Client: The target is an EF-hand domain-containing protein from Planctomycetia, possibly just one domain of it: MTTLAAPTTWVESIGALRLPSRSDRRLRELMDRNNEGRLSPDEREELESLVELSESMSLVRAEALRLLGRSPQ

The starting binder is a nanobody, numbered sequentially along its chain: EVQLVESGGGLVQPGGSLRLSCAASGRTFSYYDMAWFRQAPGQEREFVAGINRSGTTTLYADSVRGRFTNSRDNSKNTLYLQMNSLRAEDTAVYYCAAGFDLVALALGETDLNDYWGQGTLVTVSS

The two are predicted to dock like this:
């Protein structure tokens, strides 16, 4: 198995990634519309994209924190 | 918006087990990351366990790792916390929470607009 060395500061910056606050708010708006049955087809595509992005970022952040030996408090 | 209702709390002896459930209303439960928190009287609310949308990644507080198991059943819109080897310090009101960033939930970086249940009391006492 091959491993790659990376600077600790680079791994830390990955762990600090967040959705911009405007994107997070949009995701919440679209989910609220979905729960009220008011989601258009275009809004559903947008919602699915934001959900996928949020999940990908969260999983990459979780791995970065694991590599740094950090646990949730 | 999603409504969360916890159940399964109660009185249990040290060393015992208890299973908590969190039922979610609303659509597309599978789009939410979920977590359990707990709060003992006079203490800050603390993270217990988190699980991503698909159930493939779980995070645990060090104090519960190896004793608690977080899982979800997206077909039933339900989150579970299996608590084994319970101790007096596990006594608390347990809350489920839903959000869109598992790590933010786990680190307490949630804003006031994340979704929370009302809580269920777990008492561990002989």
């Amino acid at each position: 198995m091959t491993t790659l060395a990376a600077p600790t500061t680079w791994v830390e910056s990955i762990g600090a990634l967040r959705l911009p606050s405007r994107s997070d708010r949009r995701l919440r708006e679209l989910m609220d519309r979905n729960n009220e049955g008011r989601l258009s087809p275009d809004e559903r595509e947008e919602l699915e994209s934001l959900v996928e992005l949020s999940e990908s970022m969260s999983l990459v952040r979780a791995e970065a924190l694991r590599l740094l030996g950090r646990s949730p408090q | 918006e999603v409504q969360l209702v916890e159940s399964g709390g109660g009185l249990v002896q040290p060393g015992g087990s208890l299973r908590l459930s969190c039922a979610a209303s609303g659509r597309t439960f599978s789009y939410y990351d979920m977590a359990w928190f707990r709060q003992a009287p006079g203490q800050e609310r603390e993270f217990v366990a988190g699980i991503n949308r698909s159930g493939t990644t779980t995070l645990y507080a060090d104090s519960v790792r190896g004793r608690f198991t977080n899982s979800r059943d997206n077909s039933k819109n339900t989150l579970y916390l299996q608590m084994n080897s319970l101790r007096a310090e596990d006594t608390a009101v347990y809350y489920c929470a839903a959000g869109f960033d598992l790590v933010a939930l786990a680190l307490g970086e949630t804003d006031l607009n994340d979704y929370w249940g009302q809580g269920t009391l777990v008492t561990v006492s002989s």

Consultant: Every structure and binding outcome here is a prediction from models of the complex, not a measurement.

Client: Round 1 gives the binder p.Asn52Arg and p.Arg53Lys in CDR2, plus p.Ala106Val in CDR3. What happens?

Consultant: The predicted effect is negative. Neither the start nor the variant settles into a reliable pose, so contacts cannot explain the difference. The start remains the parent, the best design so far.

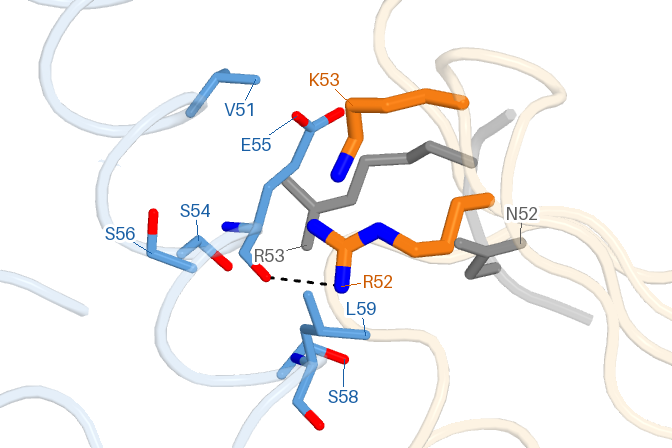
Binder mutations p.Arg53Lys and p.Asn52Arg with target Val51, Glu55 and Ser58; in close-ups, old side chains are gray, new ones orange and target residues blue. Here and below, any dashes link polar atoms that lie close in one sampled model; the discussion ignores those that don't recur across predictions.

Client: Round 2 tries p.Arg27Thr in CDR1 with p.Glu109Tyr and p.Asn113Glu in CDR3.

Consultant: These are predicted to be tolerated. Some contacts appear: Thr27 hydrogen-bonds to target Asn35, Glu113 meets target Arg28 through packing and a backbone hydrogen bond, and Tyr109 grazes target Arg18. They bring no overall gain, so the parent stays.

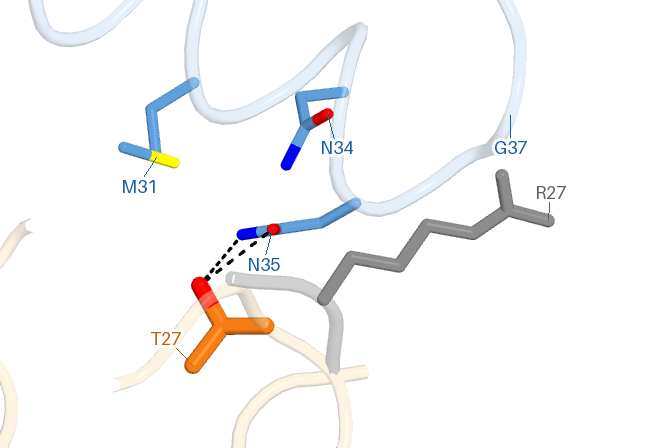
Binder p.Arg27Thr with target Met31, Asn34 and Asn35.

Client: What about p.Tyr31Glu, p.Leu102Tyr and p.Asp114Tyr in round 3?

Consultant: This set, spanning CDR1 and CDR3, is predicted to be damaging and is dropped. Like the parent, it has no dependable placement on the target, leaving the cause open.

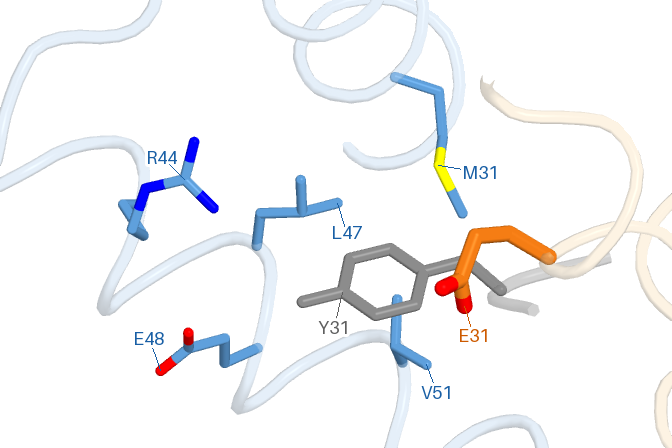
Binder p.Tyr31Glu with target Arg44, Leu47, Glu48 and Val51.

Client: Round 4 makes p.Phe100Thr, p.Val103Thr and p.Asn113Asp, all in CDR3.

Consultant: The predicted effect is positive, and this becomes the parent. A defined pose now forms against the target's helices. Thr100 packs against target Leu27 and Met31, with a backbone hydrogen bond to Ser54. Thr103 hydrogen-bonds to target Ser58 and rests on Arg61 and Ala62, while Asp113 lies against target Arg28. Threonine offers both a methyl and a hydroxyl, which plausibly suits this partly polar surface, but the mutations share the credit.

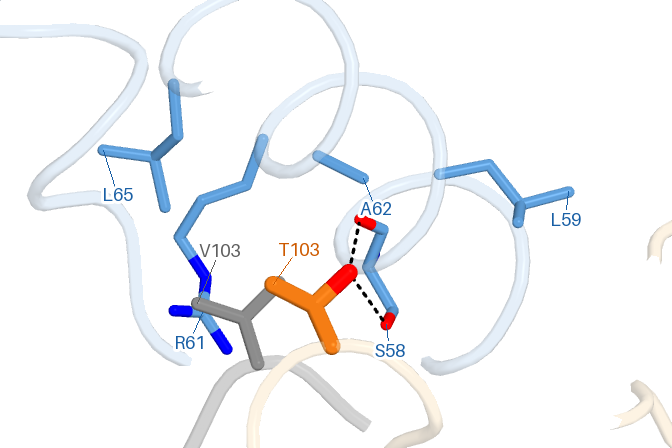
Binder p.Val103Thr with target Ser58, Arg61 and Ala62.

Client: How does round 5 fare, with p.Tyr31Trp, p.Asn52Asp and p.Asp113Glu?

Consultant: It is predicted to be strongly damaging, and the parent stands. The pose is lost. In the parent, Tyr31 lies on target Met31, Leu47 and Val51 and hydrogen-bonds to Glu48, Asn52 hydrogen-bonds to target Glu55, and Asp113 touches target Arg28. Tryptophan lacks tyrosine's hydroxyl, and Asp52 would face a like charge. Either could matter, and the longer Glu113 cannot be ruled out.

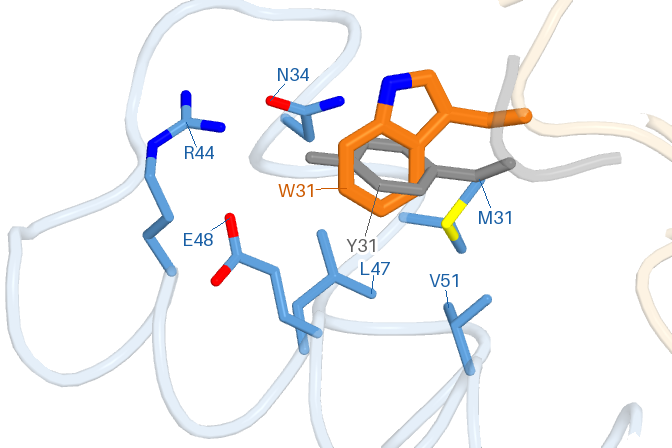
Binder p.Tyr31Trp with target Met31, Leu47, Glu48 and Val51.

Client: Round 6 combines p.Arg27Thr, p.Ser54Tyr and p.Thr103His.

Consultant: The predicted effect is sharply negative, so none is kept. No reliable pose survives. The parent's Arg27 uses its backbone to bond with target Asn34 and Asn35, and its Ser54 only brushes target Glu55. Thr103 sits closely against target Ser58, Arg61 and Ala62, where a histidine ring may not fit, although this round cannot single it out.

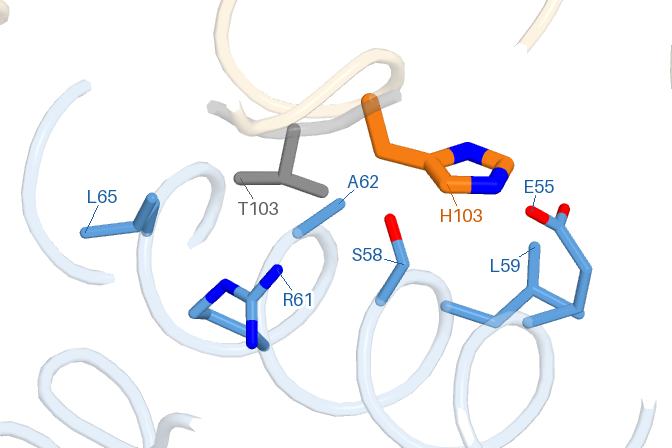
Binder p.Thr103His with target Ser58, Arg61 and Ala62.

Client: And p.Tyr32Lys, p.Thr100Ile and p.Thr103Asp in round 7?

Consultant: They are predicted to be severely damaging and are discarded. The model no longer places the binder with confidence. In the parent, Tyr32 and Thr100 both pack on target Met31, and Thr103 bonds to target Ser58. Putting charges in place of the ring at 32 and the threonine at 103 may spoil that fit; isoleucine's part is unclear.

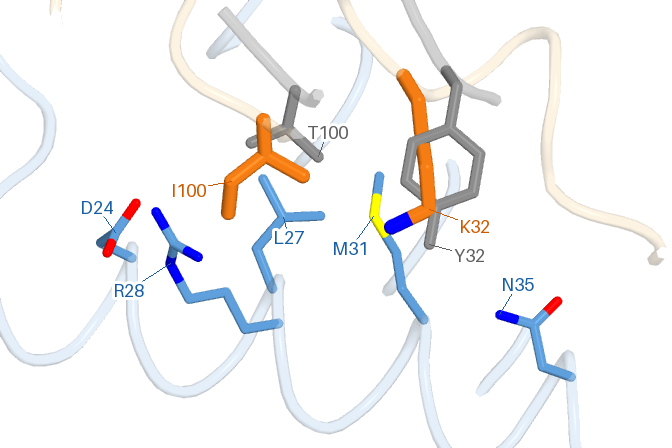
Binder p.Thr100Ile and p.Tyr32Lys with target Leu27, Arg28 and Met31.

Client: Round 8 brings p.Tyr31Asp, p.Thr100Pro and p.Asp113Ser.

Consultant: A large negative effect is predicted, and the parent is unchanged. The pose disappears, with several possible causes. Asp31 replaces a packing ring with a negative charge near target Glu48. Proline lacks a backbone NH and could disturb the bond from position 100 to target Ser54. Ser113 removes a charge that complements target Arg28.

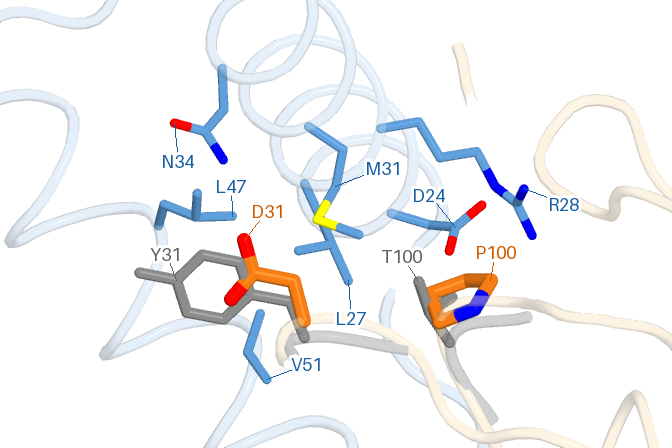
Binder p.Tyr31Asp and p.Thr100Pro, laid onto the earlier design's pose, with target Leu27, Met31, Leu47 and Val51.

Client: Round 9 has p.Tyr32Phe, p.Leu102Tyr and p.Asp113Asn.

Consultant: These are predicted to be highly damaging, so they go no further. Without a settled pose, the parent's contacts cannot be found: Tyr32 on target Met31, the Leu102 backbone with target Ser58, and Asp113 on target Arg28. The lost hydroxyl, added bulk or lost charge might each be responsible.

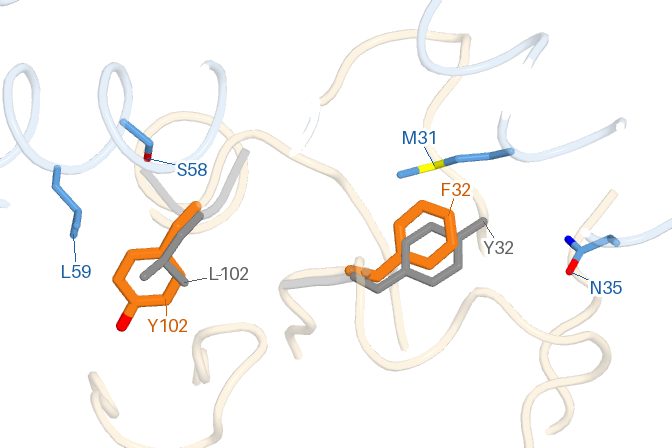
Binder p.Leu102Tyr and p.Tyr32Phe with target Met31, Asn35, Ser58 and Leu59.

Client: What comes of p.Asp33Ser, p.Arg53His and p.Ala104Leu in round 10?

Consultant: Together they are predicted to be advantageous, giving a new parent. Asp33 in CDR1 sits near target Glu55, so neutral serine probably relieves repulsion, though it makes no steady contact itself. His53 keeps arginine's packing on target Val51 and Glu55 and adds a hydrogen bond to Glu55. Leu104 packs on target Arg18 and Arg61, where alanine hardly reaches Arg61. The gain comes despite losing Thr28's bonds to target Asn35 and Glu109's salt bridge to target Arg61.

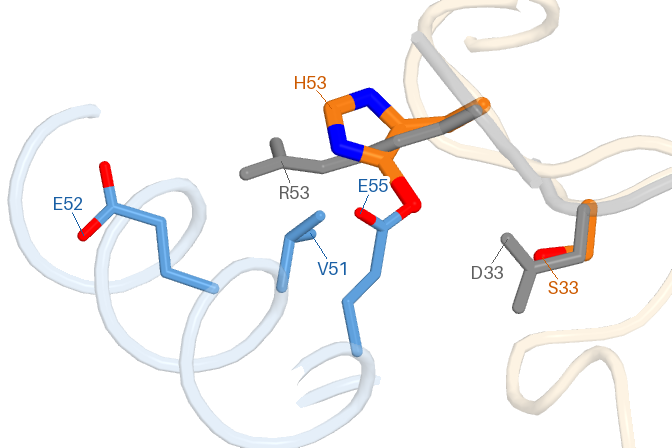
Binder p.Arg53His and p.Asp33Ser with target Val51, Glu52 and Glu55.

Client: Round 11 is p.Arg27Lys alone.

Consultant: It is predicted to be tolerated, with no clear gain, and is not adopted. Lysine gives up arginine's packing on target Asn34 and Asn35 but retains the backbone hydrogen bonds to both, while binder Thr28 regains its bonds to Asn35. The backbone seems to matter more than the side chain here.

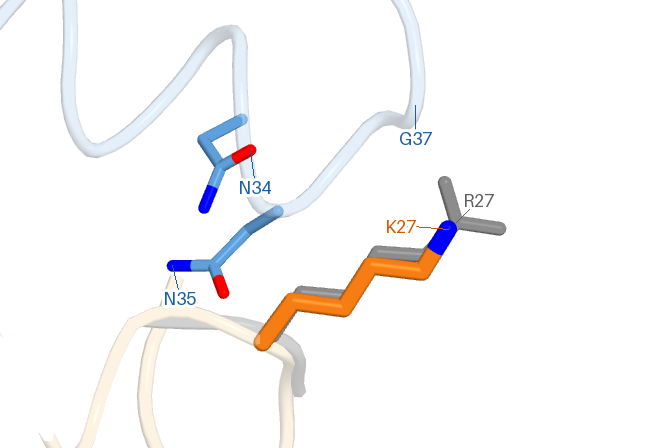
Binder p.Arg27Lys with target Asn34 and Asn35.

Client: Round 12 tests p.Thr103Val, restoring the starting residue.

Consultant: The predicted effect is negative, so threonine stays. Valine keeps the backbone bond to target Ser58 and the packing on Ala62, but loses the side-chain bonds to Ser58 and the packing on Arg61. Because the two residues are nearly the same shape, this isolated change points to the hydroxyl as the valuable feature.

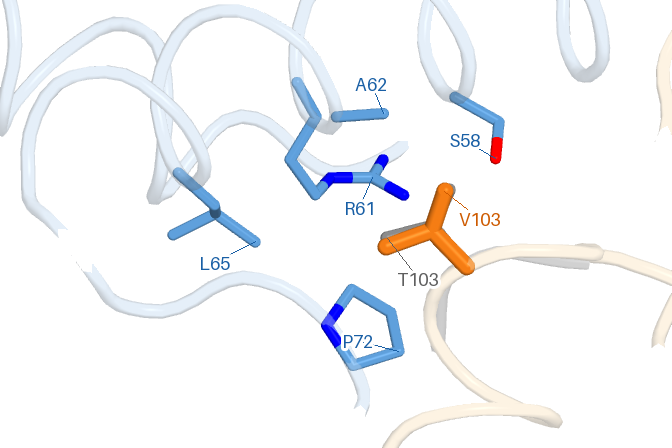
Binder p.Thr103Val with target Ser58, Arg61 and Ala62.

Client: How about p.Tyr32Arg, p.Leu102Phe and p.Glu109Arg in round 13?

Consultant: That combination is predicted to be strongly damaging and is set aside. Arg32 still packs on target Met31, and Phe102 makes more contact than leucine, reaching target Ser58 and Leu59. However, Arg109 forfeits glutamate's salt bridge to target Arg18, and binder Arg27 and Thr28 lose contacts with target Asn35 and Met31, respectively. Charge reversal is a plausible cause, though it is not isolated.

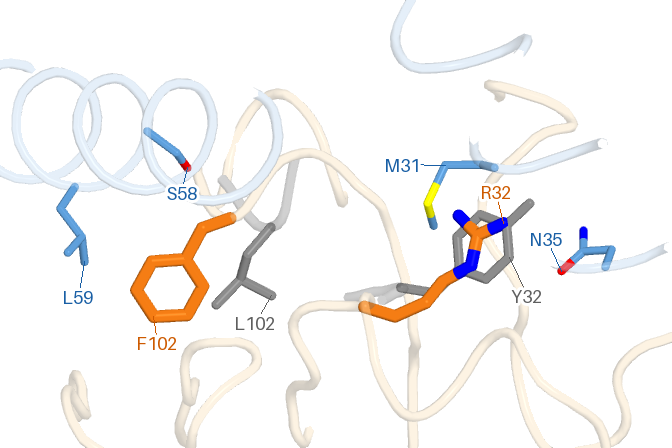
Binder p.Leu102Phe and p.Tyr32Arg with target Met31, Ser58 and Leu59.

Client: Round 14 makes just p.Asp101Glu, in CDR3.

Consultant: Its predicted effect is heavily negative, and the parent holds. Asp101 hydrogen-bonds to target Ser58, packs against it and forms a salt bridge with Arg61. With glutamate, the whole pose becomes uncertain. The charge is identical, so the extra methylene probably carries the carboxylate out of position.

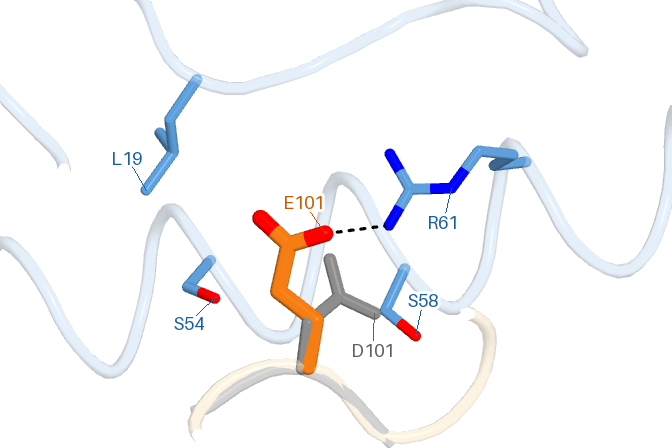
Binder p.Asp101Glu with target Ser54, Ser58 and Arg61.

Client: Round 15 makes just p.Leu112Pro, also in CDR3.

Consultant: This is predicted to be highly advantageous, and it becomes the parent. Neither leucine nor proline steadily touches the target. Elsewhere, Thr100 gains a hydrogen bond to target Asp24 and packing on Met31, and Thr28 trades packing on target Asn35 for a hydrogen bond. Proline restricts the backbone and may hold CDR3 in a useful shape, but the contacts alone do not establish that.

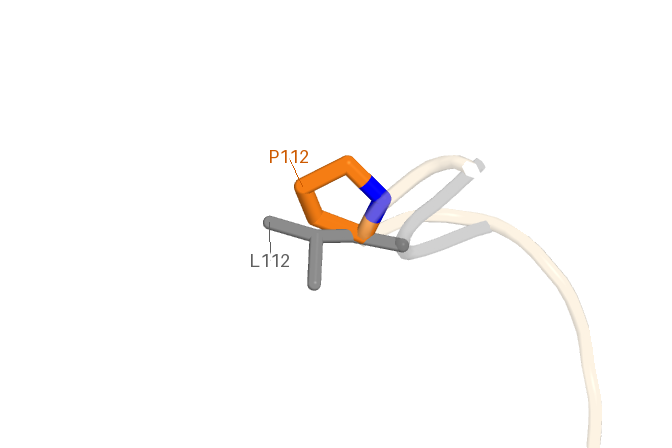
Binder p.Leu112Pro, with no target residue close enough to be drawn.

Client: Round 16 pairs p.Arg27Lys with p.Leu105Phe.

Consultant: The predicted effect is positive, and both pass into the new parent. Arg27 packs on target Asn35, whereas Lys27 makes backbone hydrogen bonds to Asn34 and Asn35. Position 105 in CDR3 has no lasting target contact with either side chain. Lysine alone was neutral in an earlier parent, so the gain could come from phenylalanine, the pairing or the changed background.

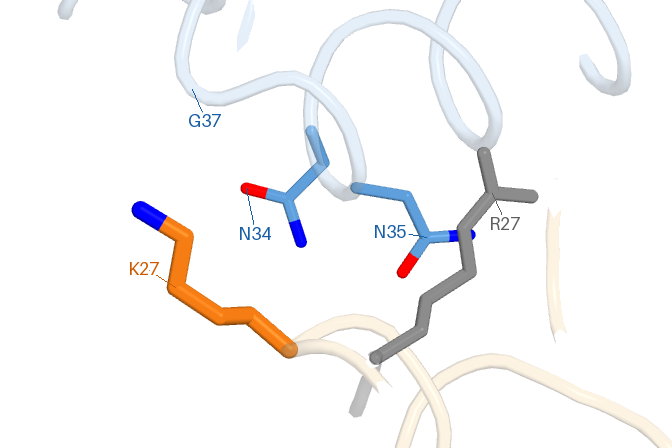
Binder p.Arg27Lys, with the old binder laid onto the new pose, beside target Asn34 and Asn35.

Client: What do p.Ser54Tyr, p.Leu104Tyr and p.Leu107Ser do in round 17?

Consultant: They are predicted to be very damaging and are not retained. Leu104's packing on target Arg18 and Arg61 dwindles to a glancing touch with tyrosine, as does Leu107's on target Leu65 with serine. Tyr54 merely skims target Glu52, as serine does Glu55. Binder Glu109 also loses its salt bridge to target Arg18. The leucines appear to supply a nonpolar fit that their replacements miss.

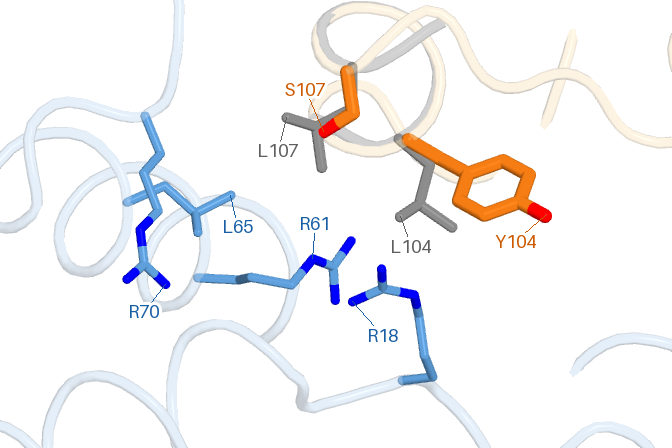
Binder p.Leu107Ser and p.Leu104Tyr with target Arg18, Arg61 and Leu65.

Client: Round 18 tries p.Thr28Tyr, p.Thr56Lys and p.Ala106Gln.

Consultant: The predicted effect is negative, leaving the parent in place. Thr28 hydrogen-bonds to target Met31, Asn34 and Asn35 and packs on Met31; tyrosine manages only packing on Asn34 and a backbone bond to Asn35. Lys56 loses threonine's faint contact with target Glu55, and Gln106 only grazes target Pro72, on which alanine packs. New backbone bonds from CDR1 to target Asn35 apparently do not compensate.

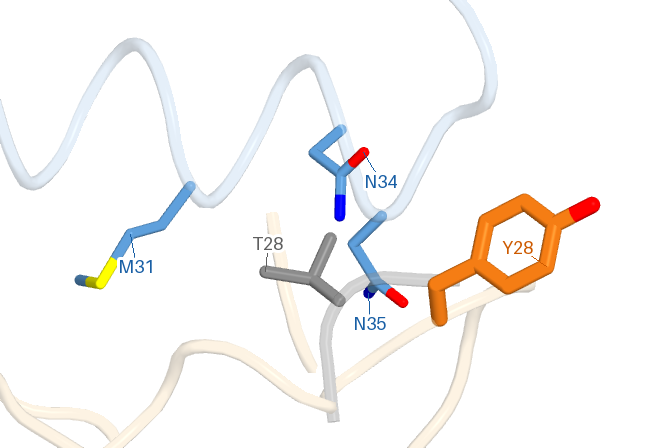
Binder p.Thr28Tyr with target Met31, Asn34 and Asn35.

Client: Which design is best overall?

Consultant: The one from round 16, predicted to be far better than the start, with a confidently modelled interface. It carries p.Arg27Lys, p.Asp33Ser, p.Arg53His, p.Phe100Thr, p.Val103Thr, p.Ala104Leu, p.Leu105Phe, p.Leu112Pro and p.Asn113Asp.

Its sequence is: EVQLVESGGGLVQPGGSLRLSCAASGKTFSYYSMAWFRQAPGQEREFVAGINHSGTTTLYADSVRGRFTNSRDNSKNTLYLQMNSLRAEDTAVYYCAAGTDLTLFALGETDPDDYWGQGTLVTVSS

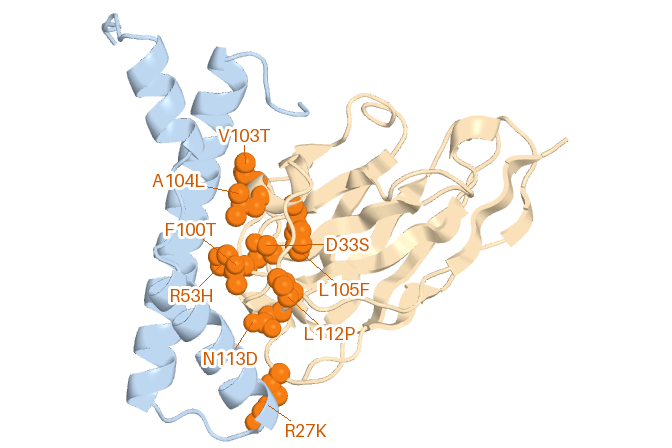
The whole final complex, with the target pale blue, the binder pale orange and side chains that differ from the start as orange spheres.

Client: So what does this target want from a binder?

Consultant: The predictions most clearly favor short polar side chains around target Ser58 and Arg61, namely binder Asp101 and Thr103, along with a non-contacting proline at 112. Each is supported by a single mutation.

The rest relies on grouped mutations and modelled contacts. These favor binder Thr28, Tyr32 and Thr100 around target Met31, and Tyr31 against target Leu47, Glu48 and Val51. Target Glu55 suits hydrogen-bond donors such as binder Asn52 and His53. Binder Leu104, Ala106 and Leu107 supply nonpolar packing, while acidic Glu109, Asp111, Asp113 and Asp114 pair with target Arg18, Arg25 and Arg28.

The predictions argue against lengthening Asp101 or removing Thr103's hydroxyl. More tentatively, they disfavor acids near target Glu48 and Glu55, a positive charge facing target Arg18, and bulky rings at binder positions 28, 102, 103 and 104.